Computed effects of substitutions in a 92-residue minibinder against a cytochrome c domain-containing protein

The target was a cytochrome c domain-containing protein from Pseudomonadota, and the sequence used may be one domain of it. Proteins of this family typically carry heme, attached through a short cysteine-containing motif. Every structure and every binding effect reported here was computed from modelled interfaces; none was measured.

Target sequence: MVLAGLSACSAAKQEPATADLQWAETSRPVNARLAESYERSCMVCHARNGSGAPLAGFAPHWKQRLEKGIDQLVQHASDGFNAMPAMGQCNDCSADDLRALTLFMARSGT

The site combined target helix residues, among them Ala59, Leu66, Ile70, Asp96, Ala100 and Leu103, with two loop stretches, Arg28 to Asn31 and Ala106 to Thr110. It therefore offered apolar patches bordered by charge of both signs: basic Lys63, Arg99 and Arg107, and acidic Glu67, Asp71 and Asp96.

Starting design: NMLLIVKEFRKMPKKGKVSEVVEEVFIQVVANFIKEGEIKKLSDKELEELTDEVKEFLKELKKDGYKNKEVIKVLEELLEKLEEELERRKNQ

Predicted complex (target, then binder):
């Protein structure tokens, strides 16, 4: 019983480093309108460690989410999911804006 | 996550149209992947899988006459770099 529990705990995810936090705070989509929406609505939760939200640009946080499909991620963002408010409080974001923001935040790389 | 990102983007044209803002960000994401040296970090299996996926996606886009040539161009650059890395590993 105890040994089985210890084996399950060994699957812990990688923790973000200082460089990952810097990327999350400084990086923006190249589209200016999208960057403005990202700054206003997404960064409060996704550009800081410890919010419970997946960190923007930190691939280990996004892998399992991407495996479920981007359409599901966009639907959850649109309707609100767990602690994330509907549309991430972006009142003027379209579903395509949310797709683009999700791709930007899920980027491949460390 | 590049393979997953390419697979998810590949699905979007089949479901209808892909907006310009999604295309623009996809181009940004792929270009940064190339520039940041991420290809050399891929395992042999990941490299092979991504190369195959990009190859098939490019064939599909060209066959269907995909209108955004910058999407095609960035994927052609990615494929070129992936194939260069595959060849480099064969010579080791």
């Amino acid at each position: 019983m105890v040994l089985a529990g210890l084996s399950a705990c060994s699957a812990a995810k990688q923790e973000p480093a200082t460089a990952d936090l810097q990327w999350a705070e400084t990086s923006r989509p190249v589209n200016a309108r999208l960057a403005e929406s990202y700054e206003r609505s997404c960064m409060v939760c996704h550009a800081r460690n410890g919010s419970g939200a997946p960190l923007a640009g930190f691939a280990p946080h996004w892998k399992q989410r991407l495996e479920k499909g981007i359409d599901q991620l966009v639907q959850h963002a649109s309707d609100g999911f767990n602690a994330m408010p509907a549309m991430g409080q972006c009142n003027d974001c379209s579903a395509d804006d949310l797709r683009a923001l999700t791709l930007f935040m899920a980027r491949s790389g460390t | 996550n590049m393979l997953l990102i390419v697979k998810e983007f590949r699905k979007m044209p089949k479901k209808g149209k892909v907006s310009e803002v999604v295309e623009e960000v996809f181009i940004q994401v792929v270009a940064n992947f190339i520039k940041e040296g991420e290809i050399k970090k891929l395992s042999d299996k990941e490299l092979e899988e991504l190369t195959d996926e990009v190859k098939e996606f490019l064939k599909e886009l060209k066959k269907d006459g995909y209108k955004n040539k910058e999407v095609i161009k960035v994927l052609e650059e990615l494929l070129e770099k992936l194939e260069e890395e595959l060849e480099r590993r064969k010579n080791q």

The binder met this site mainly with its N-terminal loop, helices 1 and 2, and the loop after helix 2. Substitutions were tested on the working design, which was replaced only when a variant came out ahead in the prediction.

1. The first design combined p.Glu24Thr/p.Glu38Asn. In helix 2, Glu24 lay against target Val30 and Asn31 and hydrogen-bonded to Asn31; Glu38, in the following loop, only grazed Gly109 and Thr110. The predicted effect was neutral, and the working design was kept. Thr24 retained a slight touch on Val30, while Asn38 hydrogen-bonded to the backbone of Ser108. A loss at one position may have offset a gain at the other.

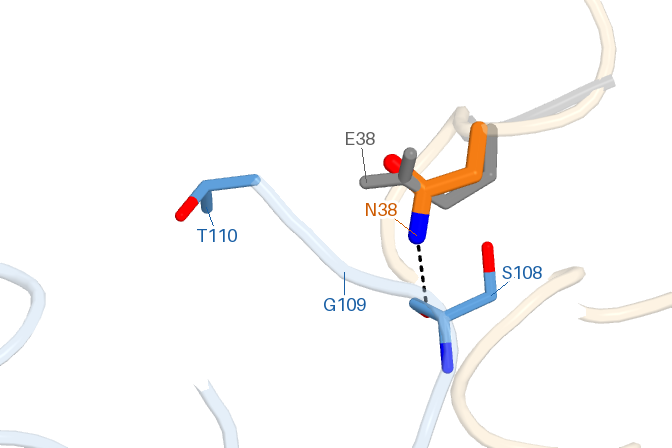
Close-up of p.Glu38Asn, with the old side chain in gray, the new one in orange and target residues Ser108, Gly109 and Thr110 in blue. In every panel, a dashed line is a polar contact in that particular model; a bond that most other predictions lack is treated as absent in the text.

2. The second design carried p.Lys15Gly/p.Glu36Leu. Both original residues formed salt bridges, Lys15 in helix 1 with target Asp71 and Glu36 in helix 2 with target Arg107. No appreciable change was predicted, and neither substitution was retained. Gly15 had no steady partner, and Leu36 lightly touched Arg107 and Gly109. Binder Asn32 newly contacted Arg107, but the contacts do not clearly explain why losing two salt bridges carried no predicted cost.

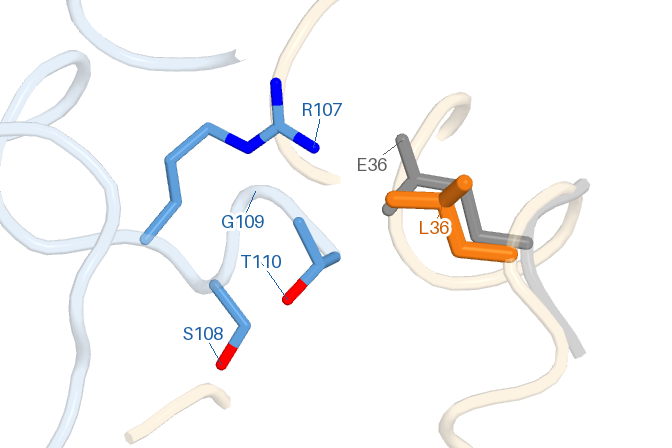
Close-up of p.Glu36Leu, with target Arg107, Ser108, Gly109 and Thr110 drawn.

3. The next design tested p.Lys40Pro/p.Glu80Lys, in the loop after helix 2 and in helix 4. Neither original residue had a steady target contact. Predicted binding was essentially unchanged, and the working design stood. The new residues also lacked target contacts, which probably accounts for the flat result, although Glu24 lost its packing against Val30 and Asn31.

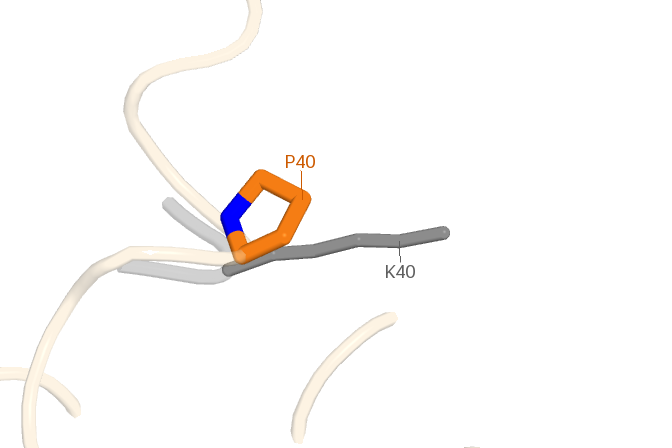
Close-up of p.Lys40Pro, where no target residue is near enough to be drawn.

4. Here p.Ser19Arg/p.Glu24Ile were combined. Ser19, in the loop before helix 2, lay against target Asp96, and Glu24 contacted Val30 and Asn31 as before. The pair was predicted to diminish binding greatly and was dropped. The model gave no dependable placement, so new contacts could not be read. Isoleucine cannot replace the side-chain hydrogen bond to Asn31, but threonine at 24 had been tolerated alongside p.Glu38Asn, so the cause remains open.

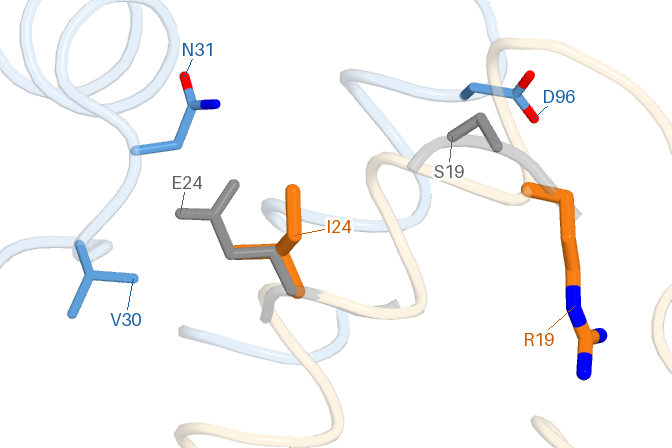
Close-up of p.Glu24Ile and p.Ser19Arg laid onto the earlier design's pose, with target Val30, Asn31 and Asp96 drawn.

5. This design paired p.Glu8Arg/p.Met12Leu in helix 1. Glu8 lay against target Gly69 and Ile70 and hydrogen-bonded to the Ile70 backbone; Met12 covered Ile70 and Arg99. A large predicted loss followed, and both substitutions were rejected. No reliable pose was available for the new side chains. Loss of glutamate's hydrogen bond may have contributed, but the pair cannot be separated.

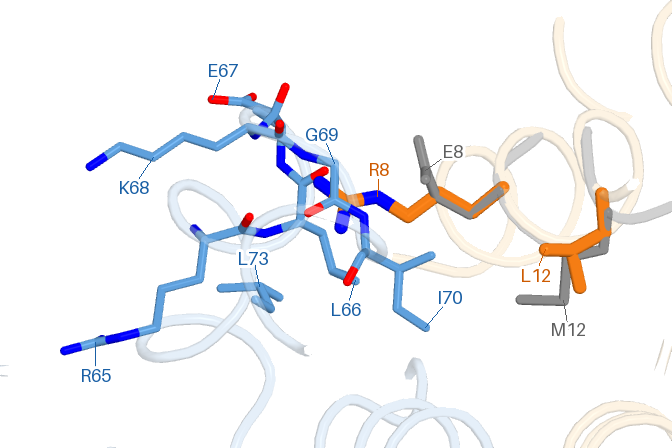
Close-up of p.Glu8Arg and p.Met12Leu laid onto the earlier design's pose, with target Arg65, Leu66, Glu67, Lys68, Gly69, Ile70 and Leu73 drawn.

6. A single substitution, p.Val22Gln, was made in helix 2, where Val22 rested on target Asp96 and Ala100. The design came out behind in the prediction, and valine was kept. Gln22 still touched both residues, but contacts were lost elsewhere: Met12 with Ile70, Val21 with Ala100, and Glu24 with Val30. A polar amide was probably a poorer match for the apolar surface of Ala100.

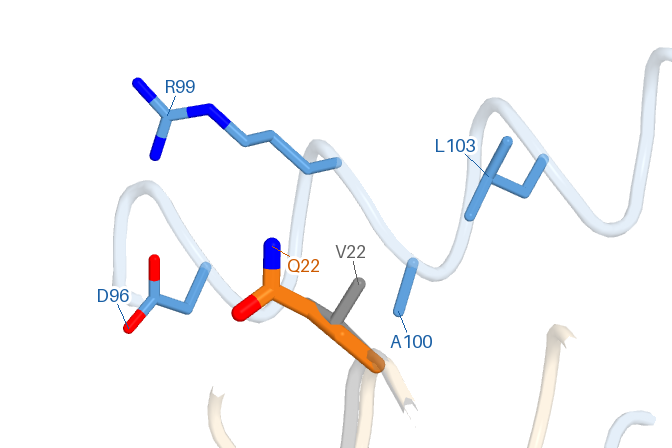
Close-up of p.Val22Gln, with target Asp96, Arg99, Ala100 and Leu103 drawn.

7. The substitutions p.Ile5His/p.Glu24Ser came next. Ile5, in helix 1, packed against target Arg107, while Glu24 had its contacts with Val30 and Asn31. The predicted effect was strongly negative, leaving the working design in place. The new side chains could not be placed with confidence. Histidine's greater polarity at position 5 is one possible reason, but the change at 24 may equally have contributed.

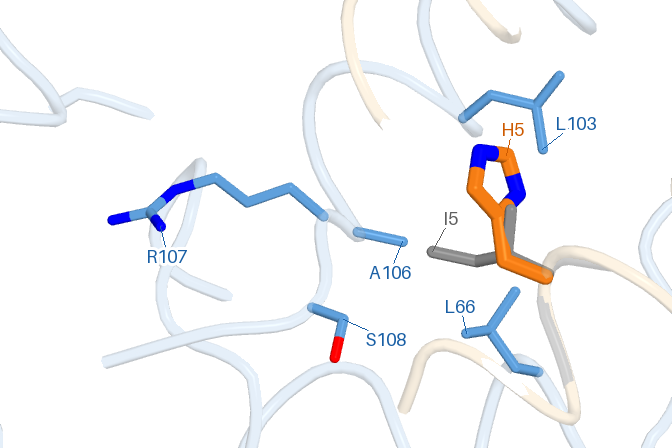
Close-up of p.Ile5His laid onto the earlier design's pose, with target Leu66, Leu103, Ala106, Arg107 and Ser108 drawn.

8. This design joined p.Glu8Asp/p.Phe33Ser. Glu8 held the Ile70 backbone and contacted Gly69, while Phe33 in helix 2 covered target Ser108. It fell far behind in the prediction and was discarded. No trustworthy contacts were available for either replacement. Aspartate keeps the charge but is shorter, and serine lacks the aromatic ring; either loss could have mattered.

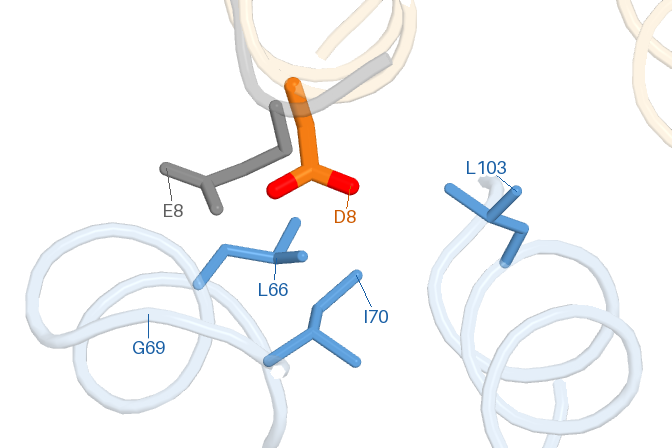
Close-up of p.Glu8Asp, with target Leu66, Gly69, Ile70 and Leu103 drawn.

9. The ninth design carried p.Ile5Phe/p.Asn32Glu. Ile5 packed against target Arg107, and Asn32, in helix 2, had no steady contact. The pair was predicted to boost binding, and both substitutions entered the working design. Phe5 now packed against Leu103, and Glu32 formed a salt bridge with Arg107. Met12 also reached Leu103 and Lys17 paired with Asp71, although Asn1 lost its contacts with Ala59 and Lys63. Added aromatic surface and opposite charge are plausible reasons, with the shares unresolved.

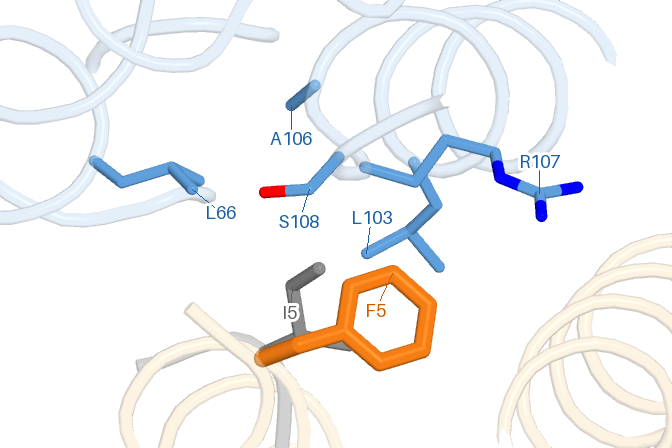
Close-up of p.Ile5Phe, with target Leu66, Leu103, Ala106, Arg107 and Ser108 drawn.

10. On this updated design, p.Ser19Glu/p.Gln28Glu were tested. Ser19 touched target Asp96; Gln28, in helix 2, hydrogen-bonded to the backbones of Arg28 and Val30 and packed against Pro29 and Val30. A predicted loss resulted, and neither was adopted. Glu28 gained a salt bridge with Arg107 but lost its bond to Arg28, and the Lys17–Asp71 salt bridge disappeared. Repulsion between Glu19 and Asp96 may have contributed.

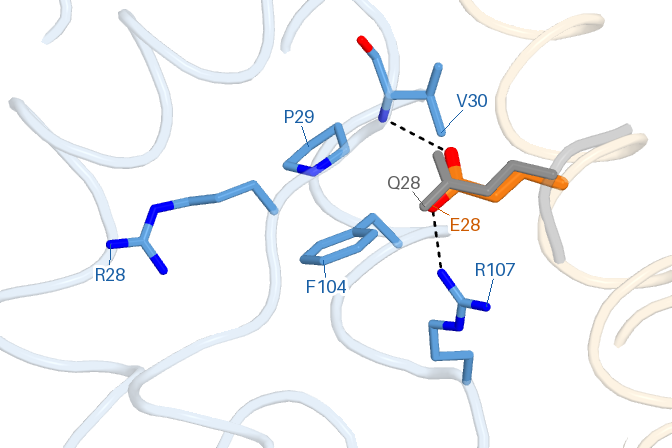
Close-up of p.Gln28Glu, with target Arg28, Pro29, Val30, Phe104 and Arg107 drawn.

11. Position 22 was revisited with p.Val22Leu alone; Val22 now lay against target Arg99 and Ala100. The substitution was predicted to diminish binding, so valine remained. Leu22 kept both contacts and added Leu103, yet Lys17 lost its salt bridge with Asp71 and its packing against Arg99. The larger side chain may have disturbed the surrounding fit.

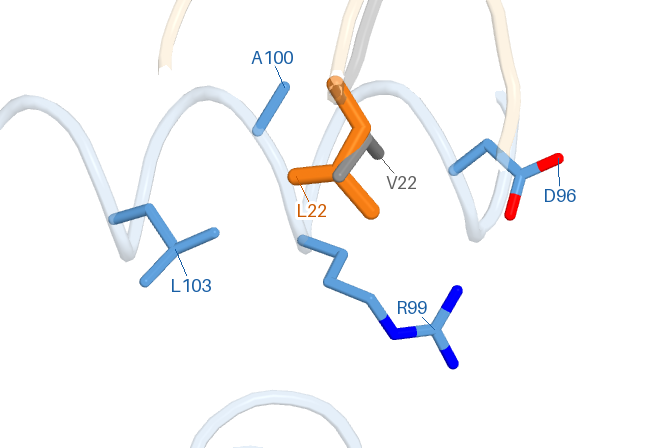
Close-up of p.Val22Leu, with target Asp96, Arg99, Ala100 and Leu103 drawn.

12. This design combined p.Phe5Met/p.Lys17Tyr. Phe5 packed against target Leu103, while Lys17, in the loop after helix 1, paired with Asp71 despite lying near like-charged Arg99. The predicted loss was large, and neither was carried forward. No confident arrangement emerged. Removing the aromatic ring at 5 and the positive charge at 17 are both possible causes.

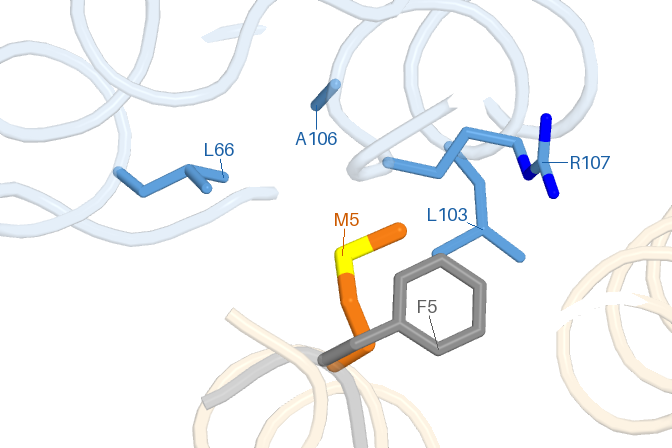
Close-up of p.Phe5Met, with target Leu66, Leu103, Ala106 and Arg107 drawn.

13. The pair p.Leu4Tyr/p.Glu32Gln followed. Leu4, in helix 1, covered target Leu66 and Glu67, and Glu32 held Arg107 by a salt bridge. The predicted effect was sharply negative, and the working design was unchanged. Tyr4 hydrogen-bonded to the Leu66 backbone but lost Glu67, while Gln32 only brushed Trp23 and Arg107. Neutral glutamine cannot form the salt bridge, a likely but unisolated contributor.

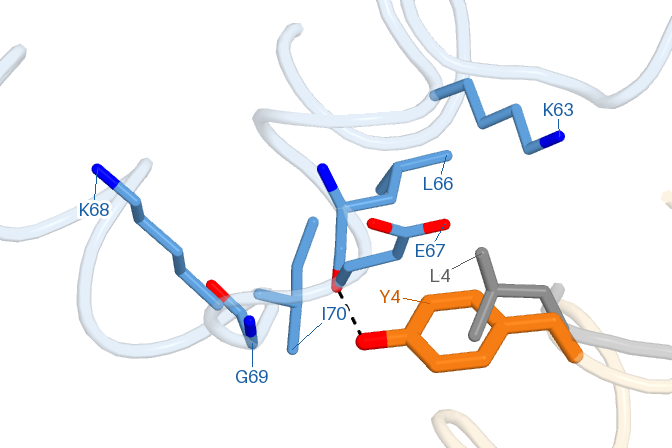
Close-up of p.Leu4Tyr, with target Lys63, Leu66, Glu67, Lys68, Gly69 and Ile70 drawn.

14. Two acidic residues were replaced in p.Glu36Asp/p.Glu38His. Each had made only slight contact with target Thr110. The design came out ahead in the prediction, and both substitutions were carried forward. Asp36 had no steady contact, whereas His38 packed against Thr110. Asn1 regained Ala59, and Lys41 hydrogen-bonded to the Thr110 backbone. The broader ring of histidine may have helped, but the pair was not separated.

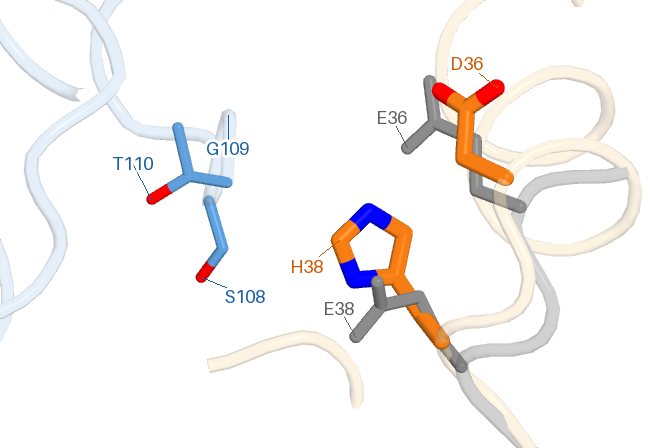
Close-up of p.Glu38His and p.Glu36Asp, with target Ser108, Gly109 and Thr110 drawn.

15. In helix 1, p.Glu8Lys/p.Lys15His were tested together. Glu8 bonded to the Ile70 backbone and Lys15 paired with target Asp71. Binding was predicted to weaken greatly, and both original residues stayed. The model offered no reliable new contacts. Loss of glutamate's hydrogen bond is again a possible factor, though not an isolated one.

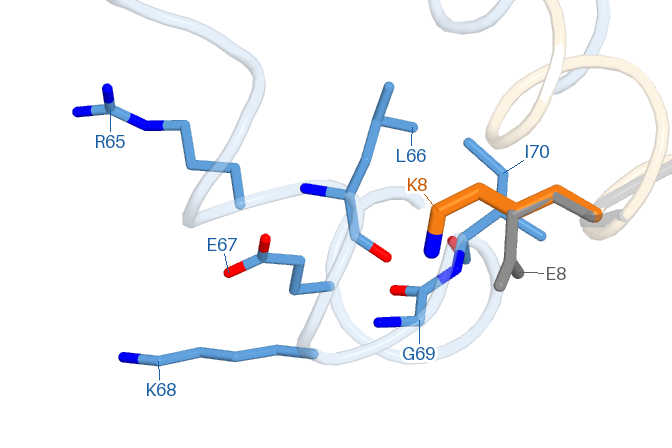
Close-up of p.Glu8Lys laid onto the earlier design's pose, with target Arg65, Leu66, Glu67, Lys68, Gly69 and Ile70 drawn.

16. The next design combined p.Glu32Asn/p.His38Glu, restoring the starting residues at both positions. Glu32 paired with target Arg107, and His38 packed against Thr110. A large predicted loss was returned, so Glu32 and His38 were retained. Asn32 had no steady contact, and Glu38 made only slight ones. Asn1 also lost Ala59, and Lys17 lost Asp71. Removing the charge opposite Arg107 probably contributed.

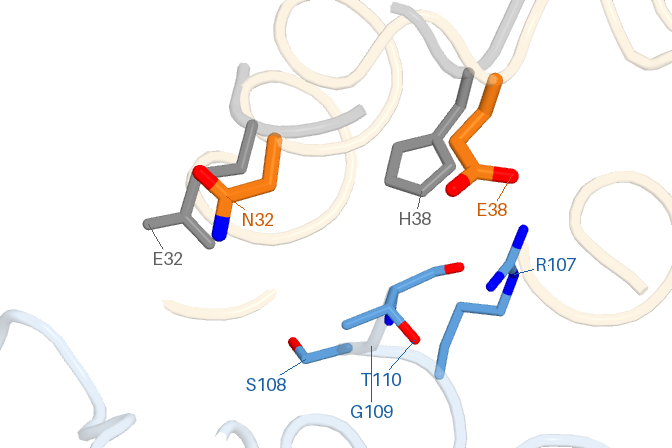
Close-up of p.His38Glu and p.Glu32Asn, with target Arg107, Ser108, Gly109 and Thr110 drawn.

17. A lone substitution, p.Asn1Met, was made in the N-terminal loop, where Asn1 contacted target Ala59 and hydrogen-bonded to its backbone. The predicted effect was positive, and Met1 joined the working design. It reached Ala59, Trp62, Lys63 and Arg107, and Glu8 gained Leu66. The long, apolar side chain probably covered more surface than asparagine, outweighing the lost hydrogen bond.

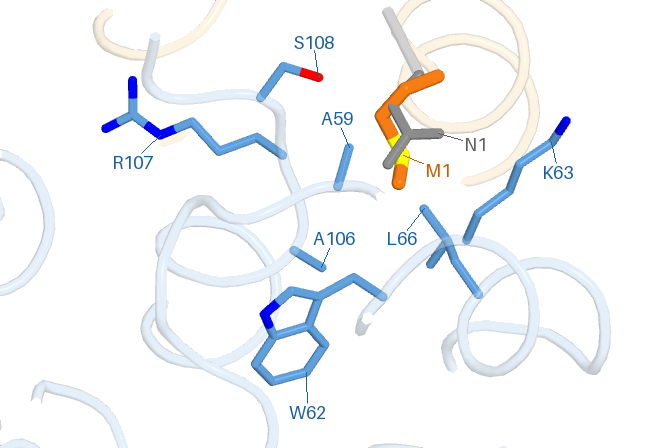
Close-up of p.Asn1Met, with target Ala59, Trp62, Lys63, Leu66, Ala106, Arg107 and Ser108 drawn.

18. This design carried p.Leu4Glu/p.Val29Trp. Leu4 covered target Leu66 and Glu67, while Val29, in helix 2, packed against Arg107. It came out behind in the prediction and was not adopted. Glu4 had no steady contact; Trp29 remained on Arg107. Phe5 gained Leu66 and Ala106, but Met1 left Trp62 and Lys63. An acidic side chain probably suited the surface around Leu66 and Glu67 poorly.

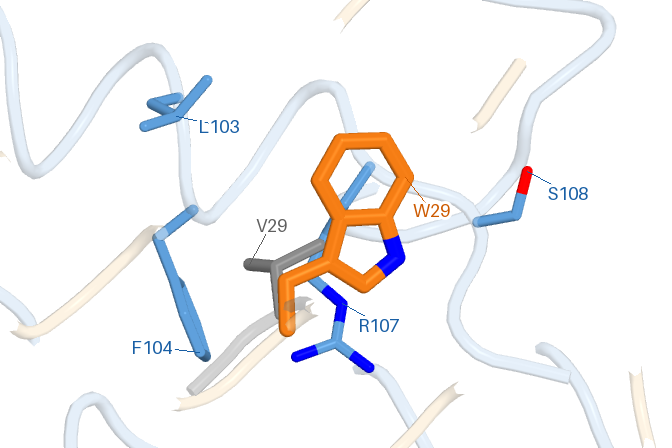
Close-up of p.Val29Trp, with target Leu103, Phe104, Arg107 and Ser108 drawn.

19. The substitutions p.Val25Ala/p.Gln28Glu were both in helix 2. Val25 packed against target Ala100, Leu103 and Phe104; Gln28 bonded to the backbones of Arg28 and Val30 and touched Pro29, Val30 and Phe104. The predicted loss was large, and the working design was retained. Ala25 lost Phe104. Glu28 gained a salt bridge with Arg107 but lost Arg28, Pro29 and Phe104. Reduced apolar coverage may explain part of the result.

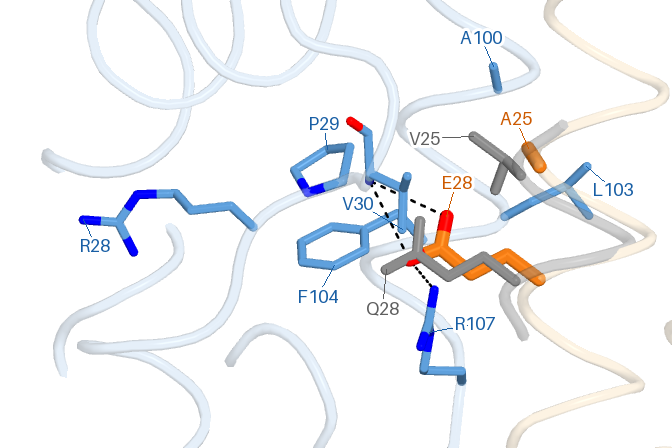
Close-up of p.Gln28Glu and p.Val25Ala, with target Arg28, Pro29, Val30, Ala100, Leu103, Phe104 and Arg107 drawn.

The overall best was the working design established with p.Asn1Met. It carried Met1, Phe5, Glu32, Asp36 and His38, and showed a large predicted gain over the starting design.

Final design: MMLLFVKEFRKMPKKGKVSEVVEEVFIQVVAEFIKDGHIKKLSDKELEELTDEVKEFLKELKKDGYKNKEVIKVLEELLEKLEEELERRKNQ

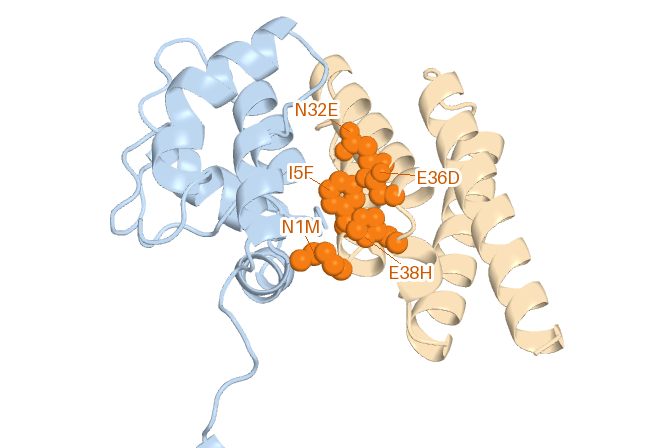
The whole final complex, with the target in pale blue, the binder in pale orange and the side chains that differ from the start as orange spheres.

Overall, the predictions favored a binder that covered the target's apolar helix surfaces and met Arg107 with negative charge. The clearest evidence came from single substitutions: a long, apolar methionine at position 1, across Ala59 and Trp62, and a compact valine at 22, where both polar glutamine and larger leucine fell behind. Phenylalanine at 5, against Leu103, and glutamate at 32, opposite Arg107, were also favored, although they were tested only in pairs. Histidine at 38 was supported in the same limited way, near Thr110.

Among the original residues, the predictions favored keeping Leu4 on Leu66, Val25 on Ala100, Leu103 and Phe104, and Gln28 at the Arg28 and Val30 backbones. Glu8 appeared sensitive: arginine, aspartate and lysine all accompanied large predicted losses, each alongside a second change. Extra acid near Asp96 was best avoided, as was exchanging Gln28 for glutamate merely to gain a salt bridge with Arg107; both cautions rest on paired substitutions. Position 24 remained ambiguous, and the Lys15 salt bridge seemed dispensable in one pair. Positions without target contact, such as 40 and 80, offered little predicted leverage.